# Reading an Interface One Edit at a Time: a Nanobody against PilT

The target is the twitching motility protein PilT, from bacteria; the sequence shown may be one domain of it.

Target sequence: MNIIDSSGWLEYFADGPHAPFFADAITKSNPDDIIVPTIIIYEVFKKILDEKNEDIALQVIAQLKRFHVVPFDEDIALAAAKISESYKIPMADSIIYATAKKYDAWIWTKDDDFKNLPKVKYCDTK

Starting nanobody: QVQLQQSGGGLVQAGGSLRLSCAASGRTSSIIATGWFRQAPGKEREFVGGINSIGGTITYADSVRGRFTISRDDAKATVYLQMNSLKPEDTAVYYCATWSGLGYYNSPESYGIWGQGTQVTVSS

Structure prediction before any mutation:
Amino acid sequence: MNIIDSSGWLEYFADGPHAPFFADAITKSNPDDIIVPTIIIYEVFKKILDEKNEDIALQVIAQLKRFHVVPFDEDIALAAAKISESYKIPMADSIIYATAKKYDAWIWTKDDDFKNLPKVKYCDTK
Amino acid sequence: QVQLQQSGGGLVQAGGSLRLSCAASGRTSSIIATGWFRQAPGKEREFVGGINSIGGTITYADSVRGRFTISRDDAKATVYLQMNSLKPEDTAVYYCATWSGLGYYNSPESYGIWGQGTQVTVSS
Repeated sequence: MNIIDSSGWLEYFADGPHAPFFADAITKSNPDDIIVPTIIIYEVFKKILDEKNEDIALQVIAQLKRFHVVPFDEDIALAAAKISESYKIPMADSIIYATAKKYDAWIWTKDDDFKNLPKVKYCDTK
Repeated sequence: QVQLQQSGGGLVQAGGSLRLSCAASGRTSSIIATGWFRQAPGKEREFVGGINSIGGTITYADSVRGRFTISRDDAKATVYLQMNSLKPEDTAVYYCATWSGLGYYNSPESYGIWGQGTQVTVSS
């Protein structure tokens, strides 16, 4: 199972220099094996809404909703709080990591906050 | 809810230039990316180049890099393909298309809405 974080989704949709790394994860997986935490929906929608417009943002969210969307529930909230305290990472990243642990998923990311954690596919931006 | 109308093309001598247009209508503000493809007789559609609205990235196939230029006029919802230094090998039907939101930008299978096609013929 795979979680692409917000940095990965934004790179993919913007056709950035590292888009192929994330495109491989998306296209080679069954849709049900791609986990989309609702915090990532928030982050991706807000970023595109701020930089472009609502029509593009809604189109991108429609693509994300083809995958397995996972809500931020109480179970994940308690796990994320412990993770945030232990690893000293931001709230959104701790929610993503807690969701990844719940589903035994790999995280695909450009974000340095994840690179030294277990089950992370880190995109070297060199 | 998006339609693509192509224009331009025709017959030109080797070394000449043409400009193709791809005018979008309908819900054009939702278009993430527009690609140009071409298909010569007996061959598969091949990627020529594309433009992304989110990142602003313009990408070209190696065979046309330095000779073709993609541009966009947002007011007209139109993407252009300026083709310079044309060669007989550039003879094909040229298509514009909008990216479906999934897959690779250089793969025709990743495009959902297609223009009708425009013939470009380059004589030697």

Nothing here is measured: the structures are computed, and each edit's effect comes from comparing a structure prediction model's interface scores for the variant and its parent.

## 1. G101->W + G103->L

Residue numbers simply count along each chain as shown. Both edits fall in CDR3, the nanobody's third binding loop. In the parent, G101 makes only slight contact with the target's Y12, F13 and Q63, while G103 gives a backbone hydrogen bond to Y12. The variant puts a large side chain at each glycine.

The calculation strongly disfavors it, and the parent stays. The variant gets no reliable pose, so there are no new contacts to read. A likely reason is size: neither glycine may leave room for a bulky side chain.

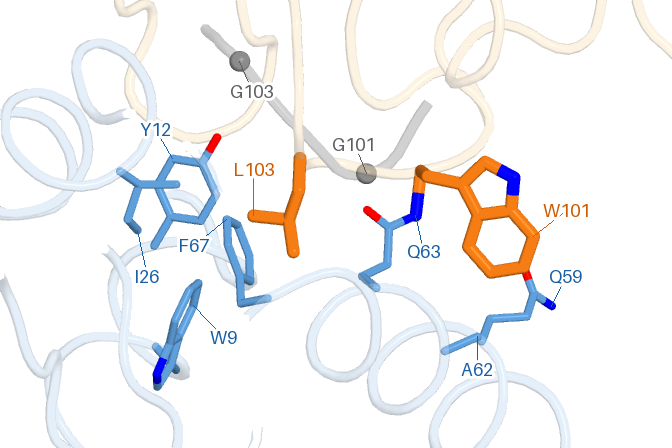
Close-up of G101->W + G103->L, with the old side chains gray, the new ones orange and the target's residues, including Y12, Q63 and F67, blue. In every panel, a dashed line is a polar contact in that particular model; a bond that most other predictions lack is treated as absent in the text.

## 2. S100->T + Y105->I

We stay in CDR3. S100 sits lightly against the target's Q59 and Q63. Y105 packs against D15, and its side chain hydrogen-bonds to the backbone of F13.

This variant is predicted to be beneficial, so T100 and I105 are carried forward into the new parent. T100 now makes a backbone hydrogen bond to Q63. I105 still packs against D15 but gives up the bond to F13. With one hydrogen bond gained and one lost, the contacts don't really explain the gain, and we can't say which edit brings it.

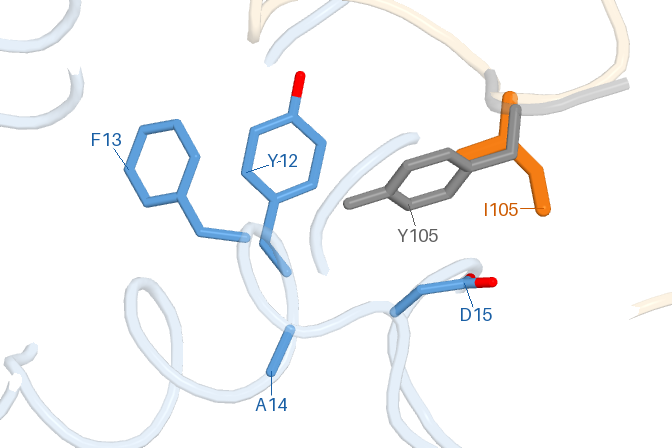
Close-up of Y105->I beside the target's Y12, F13, A14 and D15.

## 3. I54->K + L102->I

I54, in CDR2, packs against the target's F13, A14 and I56, and its backbone hydrogen-bonds to K52. Across the interface, L102 in CDR3 packs against Q63, R66 and F67.

Computed binding goes down sharply, and the parent stays. The model can't place this variant with confidence. The lysine is the more drastic change, and its charge probably sits poorly among F13, A14 and I56, though the pair doesn't separate the two edits.

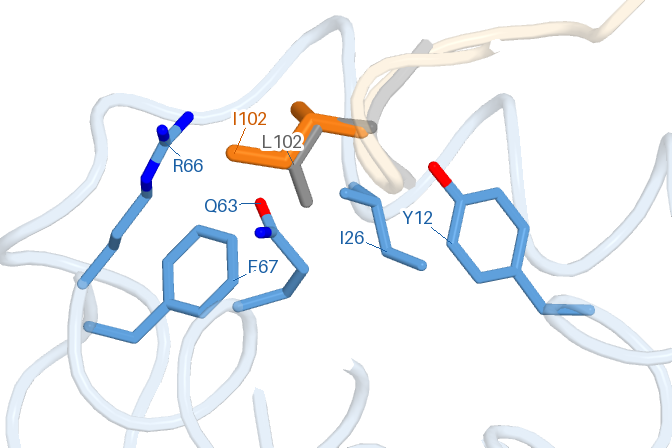
Close-up of L102->I, the variant laid onto the earlier design's pose, near the target's Q63, R66 and F67.

## 4. I54->L + I105->H

Here is position 54 again, now with another greasy side chain. The second edit replaces I105, which packs against the target's D15.

The prediction is neutral, and the parent stays. L54 keeps F13 and A14, swaps I56 for I48, and loses the backbone bond to K52. H105 still packs against D15, while L102 loses its packing on Q63. Leucine resembles isoleucine in size and greasiness, which may be why so little changes.

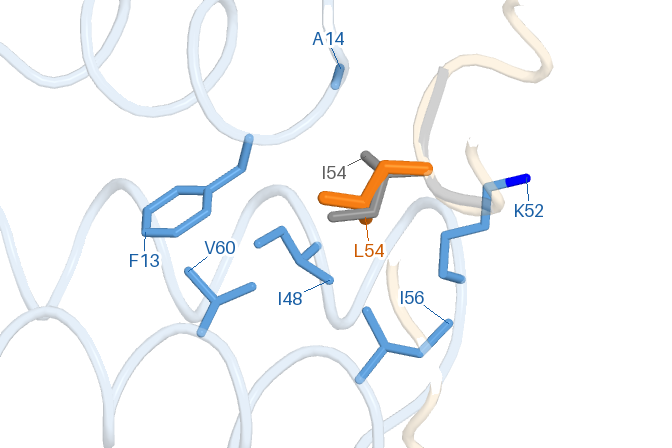
Close-up of I54->L among the target's F13, A14, I48 and I56.

## 5. N52->T + I54->Q

Both edits are in CDR2. The side chain of N52 hydrogen-bonds to the backbone of the target's F13, and the residue packs against A14 and D15. I54 holds its place against F13, A14 and I56.

The variant is predicted to be strongly deleterious, and the parent stays. No dependable pose emerges. Glutamine is polar where the target offers mostly greasy surface, a plausible cost, but the threonine may contribute too.

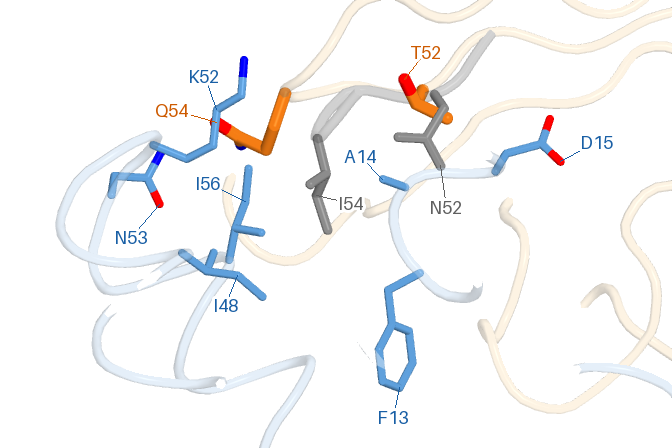
Close-up of N52->T + I54->Q, the variant laid onto the earlier design's pose, near the target's F13, A14, D15 and I56.

## 6. S53->F + L102->E

S53 offers the target's K52 a backbone hydrogen bond. L102 is the leucine resting on Q63, R66 and F67.

This one is predicted to weaken binding by a large margin, so neither edit is kept. Again the variant's pose is too uncertain to interpret. One might expect glutamate to like R66, but a charge placed against F67 could cost more than it earns. The phenylalanine's share is unknown.

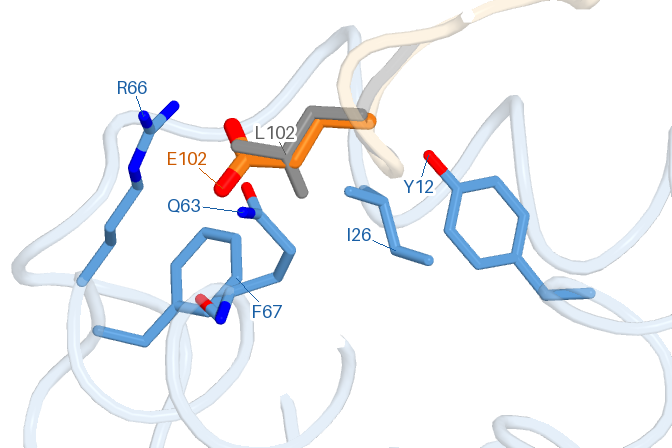
Close-up of L102->E, the variant laid onto the earlier design's pose, near the target's Q63, R66 and F67.

## 7. G101->F + Y104->L

In the current parent, G101 makes a backbone hydrogen bond to the target's Y12. Y104 packs against A23 and T27 and hydrogen-bonds to D24 and T27.

Computed binding falls a long way, and the parent stays. This time there is a pose to read. F101 keeps the bond to Y12 and adds packing on F13, Q59 and Q63. L104 packs on P20 and A23 but makes no hydrogen bond, and CDR1 loses S29's contacts with D55 and I32's with Q59. Leucine has no hydroxyl to replace tyrosine's, a likely part of the loss.

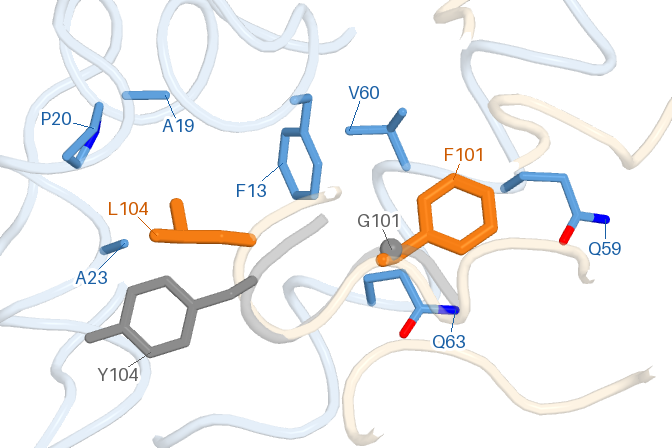
Close-up of G101->F + Y104->L near the target's F13, P20, A23, Q59 and Q63.

## 8. S30->L + N52->P

S30, in CDR1, packs against the target's D55. N52 is the asparagine whose side chain bonds to the backbone of F13.

The calculation disfavors the variant heavily, and the parent stays. The predicted pose can't be trusted, so the contacts are silent. Proline's side chain cannot form the hydrogen bond that asparagine's does, which probably hurts; the leucine may hurt as well.

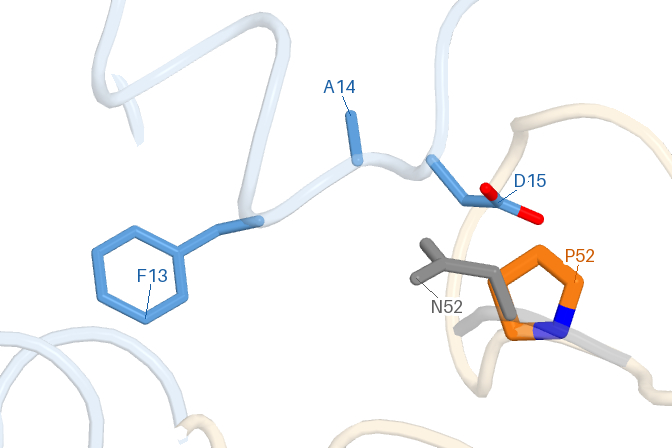
Close-up of N52->P, the variant laid onto the earlier design's pose, near the target's F13, A14 and D15.

## 9. S30->K + T57->I

S30 returns, this time changed to lysine, which could in principle attract the target's acidic D55. T57, in CDR2, packs against D15, and its side chain hydrogen-bonds to the backbone of A14 and D15.

The pair is predicted to be far worse than the parent, which stays. The model offers no firm pose. Isoleucine lacks the hydroxyl that lets threonine hydrogen-bond here, a reasonable suspect, though not an isolated one.

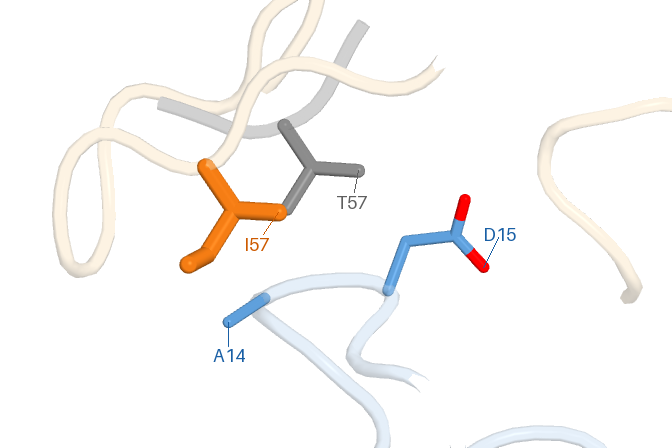
Close-up of T57->I beside the target's A14 and D15.

## 10. A33->R + L102->P

A33, in CDR1, has no steady contact with the target. L102 packs against Q63, R66 and F67.

Computed binding goes up, and R33 and P102 join the parent. R33 forms a salt bridge with D15 and hydrogen-bonds to the backbone of Y12. P102 keeps only R66. Nearby, N52 gains a hydrogen bond to D15, and T100 a backbone one to R66, while G101 loses its bond to Y12. Opposite charges at R33 and D15 are the natural explanation, but the proline's effect isn't separated.

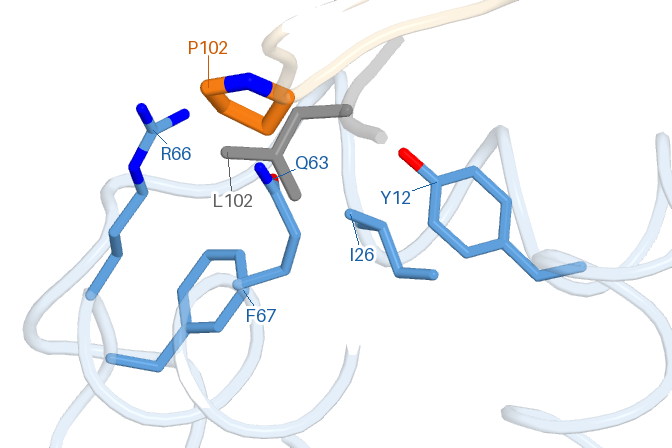
Close-up of L102->P near the target's Y12, Q63, R66 and F67.

## 11. S53->G + I54->L

S53 provides its backbone hydrogen bond to the target's K52. I54 is next to it, on F13, A14 and I56.

The variant is predicted to be much worse, and the parent stays. G53 loses the bond to K52 and touches the target only lightly. L54 keeps all its old contacts and adds I48, but S29 and I105 lose their packing on D55 and D15. Glycine's flexibility may unsettle this loop; the contacts alone hardly account for so large a drop.

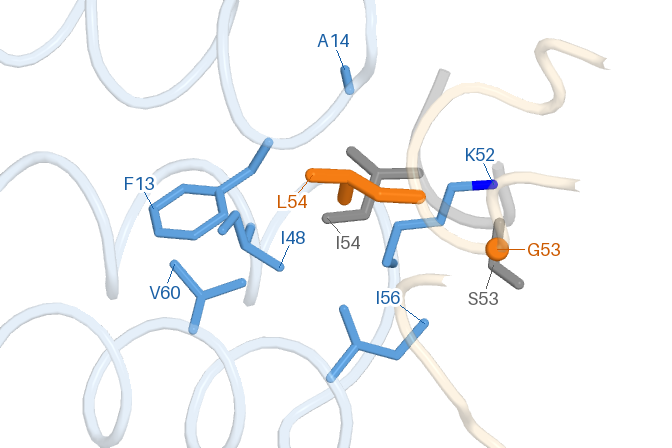
Close-up of S53->G + I54->L near the target's F13, A14, K52 and I56.

## 12. S29->F + R33->K

Both edits are in CDR1. S29 packs against the target's D55 and hydrogen-bonds to it. R33 pairs with D15 and bonds to the backbone of Y12.

This variant is predicted to be deleterious, and the parent stays. K33 keeps the salt bridge with D15 but not the bond to Y12; F29 keeps its packing on D55 but not the hydrogen bond. R27 also loses a salt bridge with D55. Each edit gives up a polar contact, which probably matters, in proportions we can't assign.

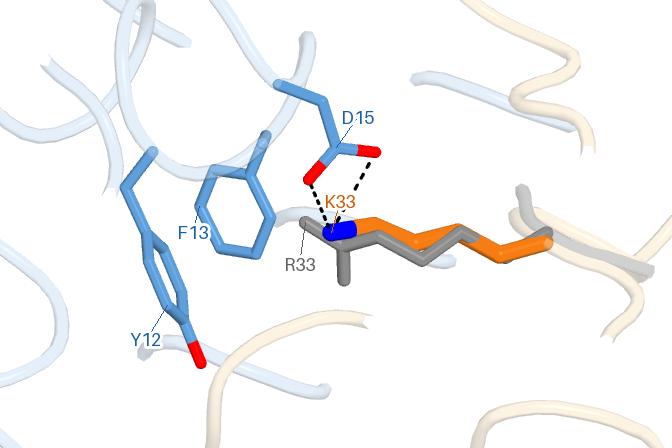
Close-up of R33->K beside the target's Y12, F13 and D15.

## 13. I31->V + Y104->F

I31 brushes the target's I56. In this parent, Y104 packs against P20 and A23, and its side chain hydrogen-bonds to the backbone of P20.

Binding is predicted to weaken, and the parent stays. V31 still makes only slight contact. F104 preserves the packing and loses the hydrogen bond, while R27 and S29 lose contacts with D55. Phenylalanine is essentially tyrosine without its hydroxyl, so that missing group is a fair suspect.

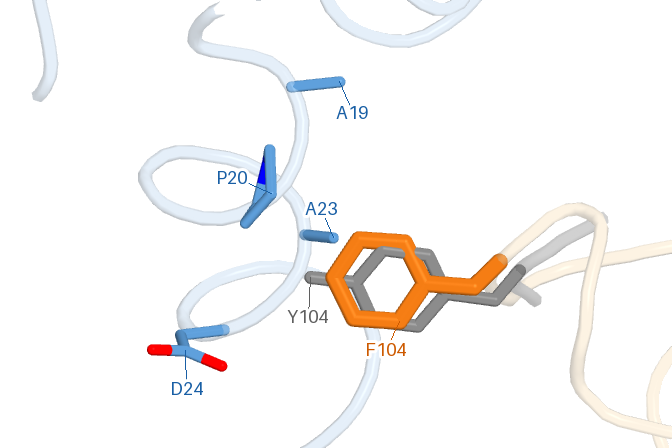
Close-up of Y104->F near the target's A19, P20, A23 and D24.

## 14. T57->Y + T100->H

T57 packs against the target's D15 and bonds to the backbone of A14 and D15. T100 gives backbone hydrogen bonds to Q63 and R66.

The calculation comes out strongly against the variant, and the parent stays. Y57 spreads over D15, G16 and P17 but loses both hydrogen bonds. H100 keeps Q63 and loses R66. Tyrosine is much larger than threonine, and its bulk may spoil the closer fit.

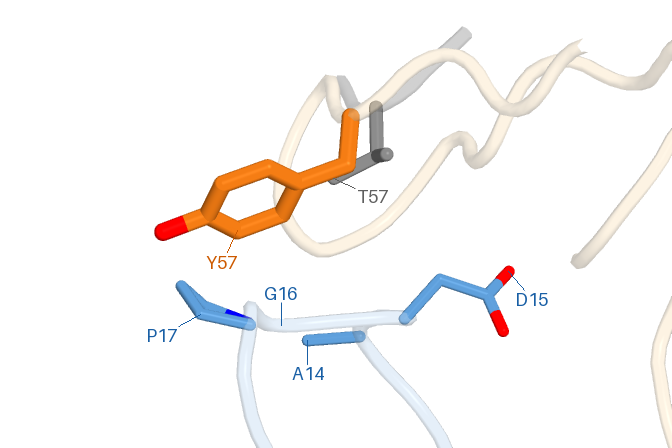
Close-up of T57->Y near the target's A14, D15, G16 and P17.

## 15. T57->H + P102->T

T57 is tested once more, with the same contacts at stake. P102 packs against the target's R66.

Computed binding drops steeply, and the parent stays. The variant has no pose firm enough to describe. Histidine is also bulkier than threonine, so size may again be the trouble, but the change at 102 came along with it.

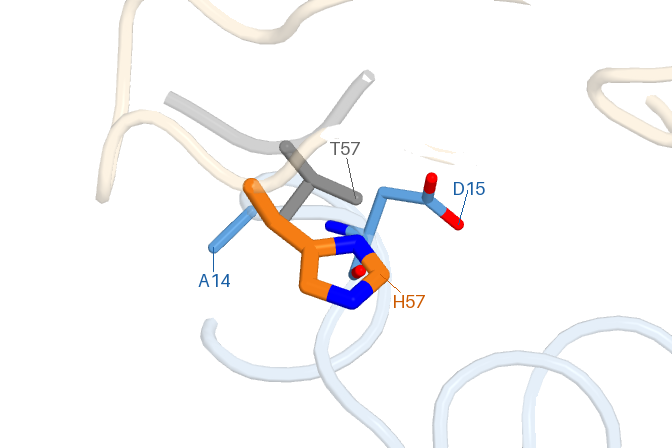
Close-up of T57->H beside the target's A14 and D15.

## 16. S53->F + G55->R

S53 makes its backbone hydrogen bond to the target's K52. G55, also in CDR2, barely reaches A14.

The variant is predicted to strengthen binding, and F53 and R55 enter the parent. F53 keeps the backbone bond to K52. R55 packs on A14 and forms a salt bridge with E51. There are costs: R27 loses its salt bridge with D55, I54 its backbone bond to K52, and T57 its bond to D15's backbone. The new pairing of opposite charges at E51 likely helps; what the phenylalanine adds is unclear.

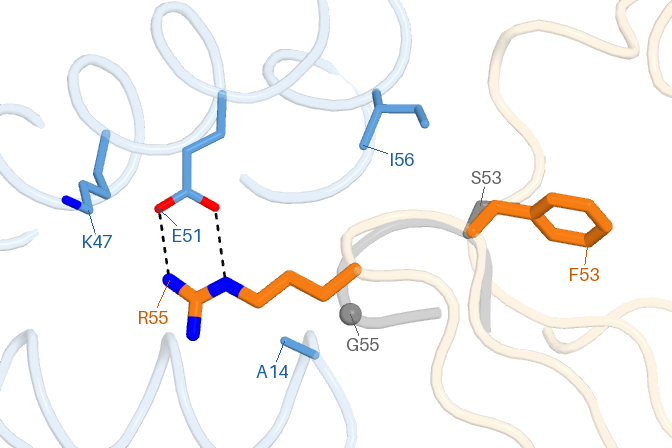
Close-up of S53->F + G55->R near the target's A14, K47, E51 and I56.

## 17. F53->E + R55->Q

The two newest residues change together. F53 holds the target's K52 through its backbone, and R55 pairs with E51.

This is predicted to be deleterious, and the parent stays. E53 keeps the backbone bond. Q55 still packs on A14, but the salt bridge is gone, and I54 loses A14. Glutamine carries no charge to answer E51, which probably explains part of the decline.

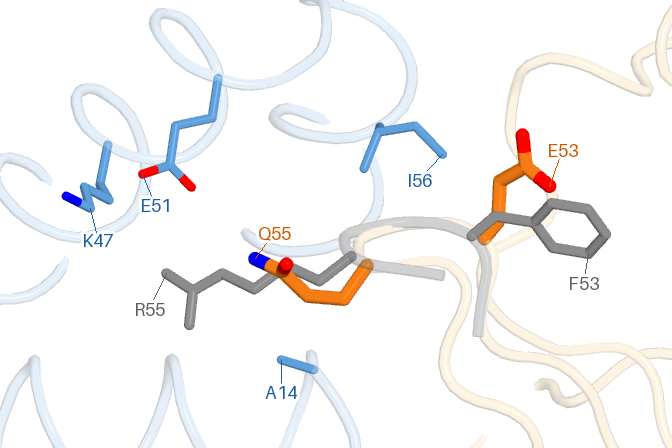
Close-up of F53->E + R55->Q near the target's A14, K47, E51 and I56.

## 18. R55->N + T57->L

R55 is the partner of the target's E51. T57 now contacts only D15, by packing.

Computed binding goes down, and the parent stays. N55 hydrogen-bonds to the backbone of A14 but loses E51. L57 still packs on D15, while N52, F53 and I54 each lose a contact. Asparagine is shorter and uncharged, so it can't replace arginine's salt bridge.

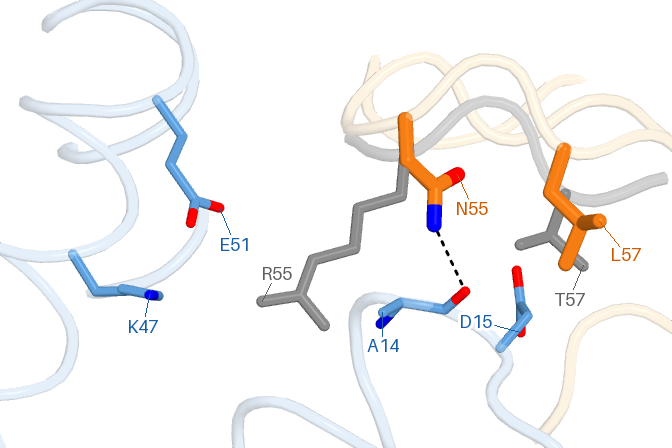
Close-up of R55->N + T57->L near the target's A14, D15, K47 and E51.

## The best design

The best design is the parent left standing, the variant that brought in F53 and R55. It also carries R33, T100, P102 and I105, and is predicted to be far better than the start.

Final nanobody: QVQLQQSGGGLVQAGGSLRLSCAASGRTSSIIRTGWFRQAPGKEREFVGGINFIRGTITYADSVRGRFTISRDDAKATVYLQMNSLKPEDTAVYYCATWTGPGYINSPESYGIWGQGTQVTVSS

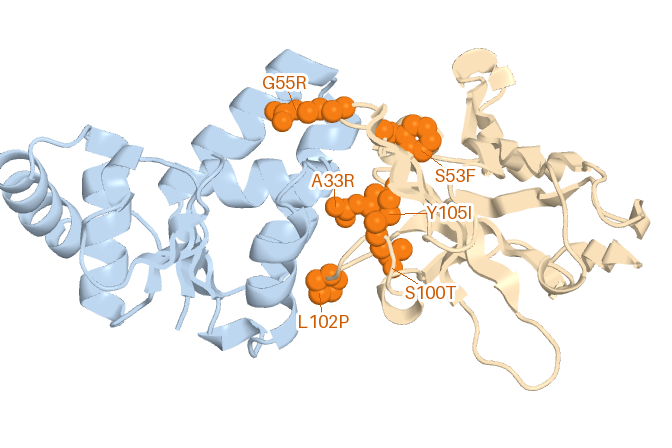
The whole final complex, with the target pale blue, the nanobody pale orange and the side chains that differ from the start as orange spheres.

## What this target wants from a binder

The predictions favor positive charge facing the target's acidic residues: arginine at 33 for D15 and at 55 for E51. Lysine at 33, and glutamine or asparagine at 55, all come out worse, each alongside another edit.

Position 54 favors a greasy side chain against F13, A14 and I56. Isoleucine serves, and leucine is neutral in one pairing but not in another; lysine and glutamine appear only in variants that fare badly. Polar side chains matter too: asparagine at 52, threonine at 57 and tyrosine at 104 outlast every replacement tried, though none was tested alone.

G101 seems best left small, since tryptophan and phenylalanine both go with large predicted losses. Proline at 102 and isoleucine at 105 arrive in favored pairs, so their own value remains open. What to avoid, as far as these predictions go, is bulk at G101, charge in the greasy patch around 54, and any swap that gives up the partners of D15 or E51.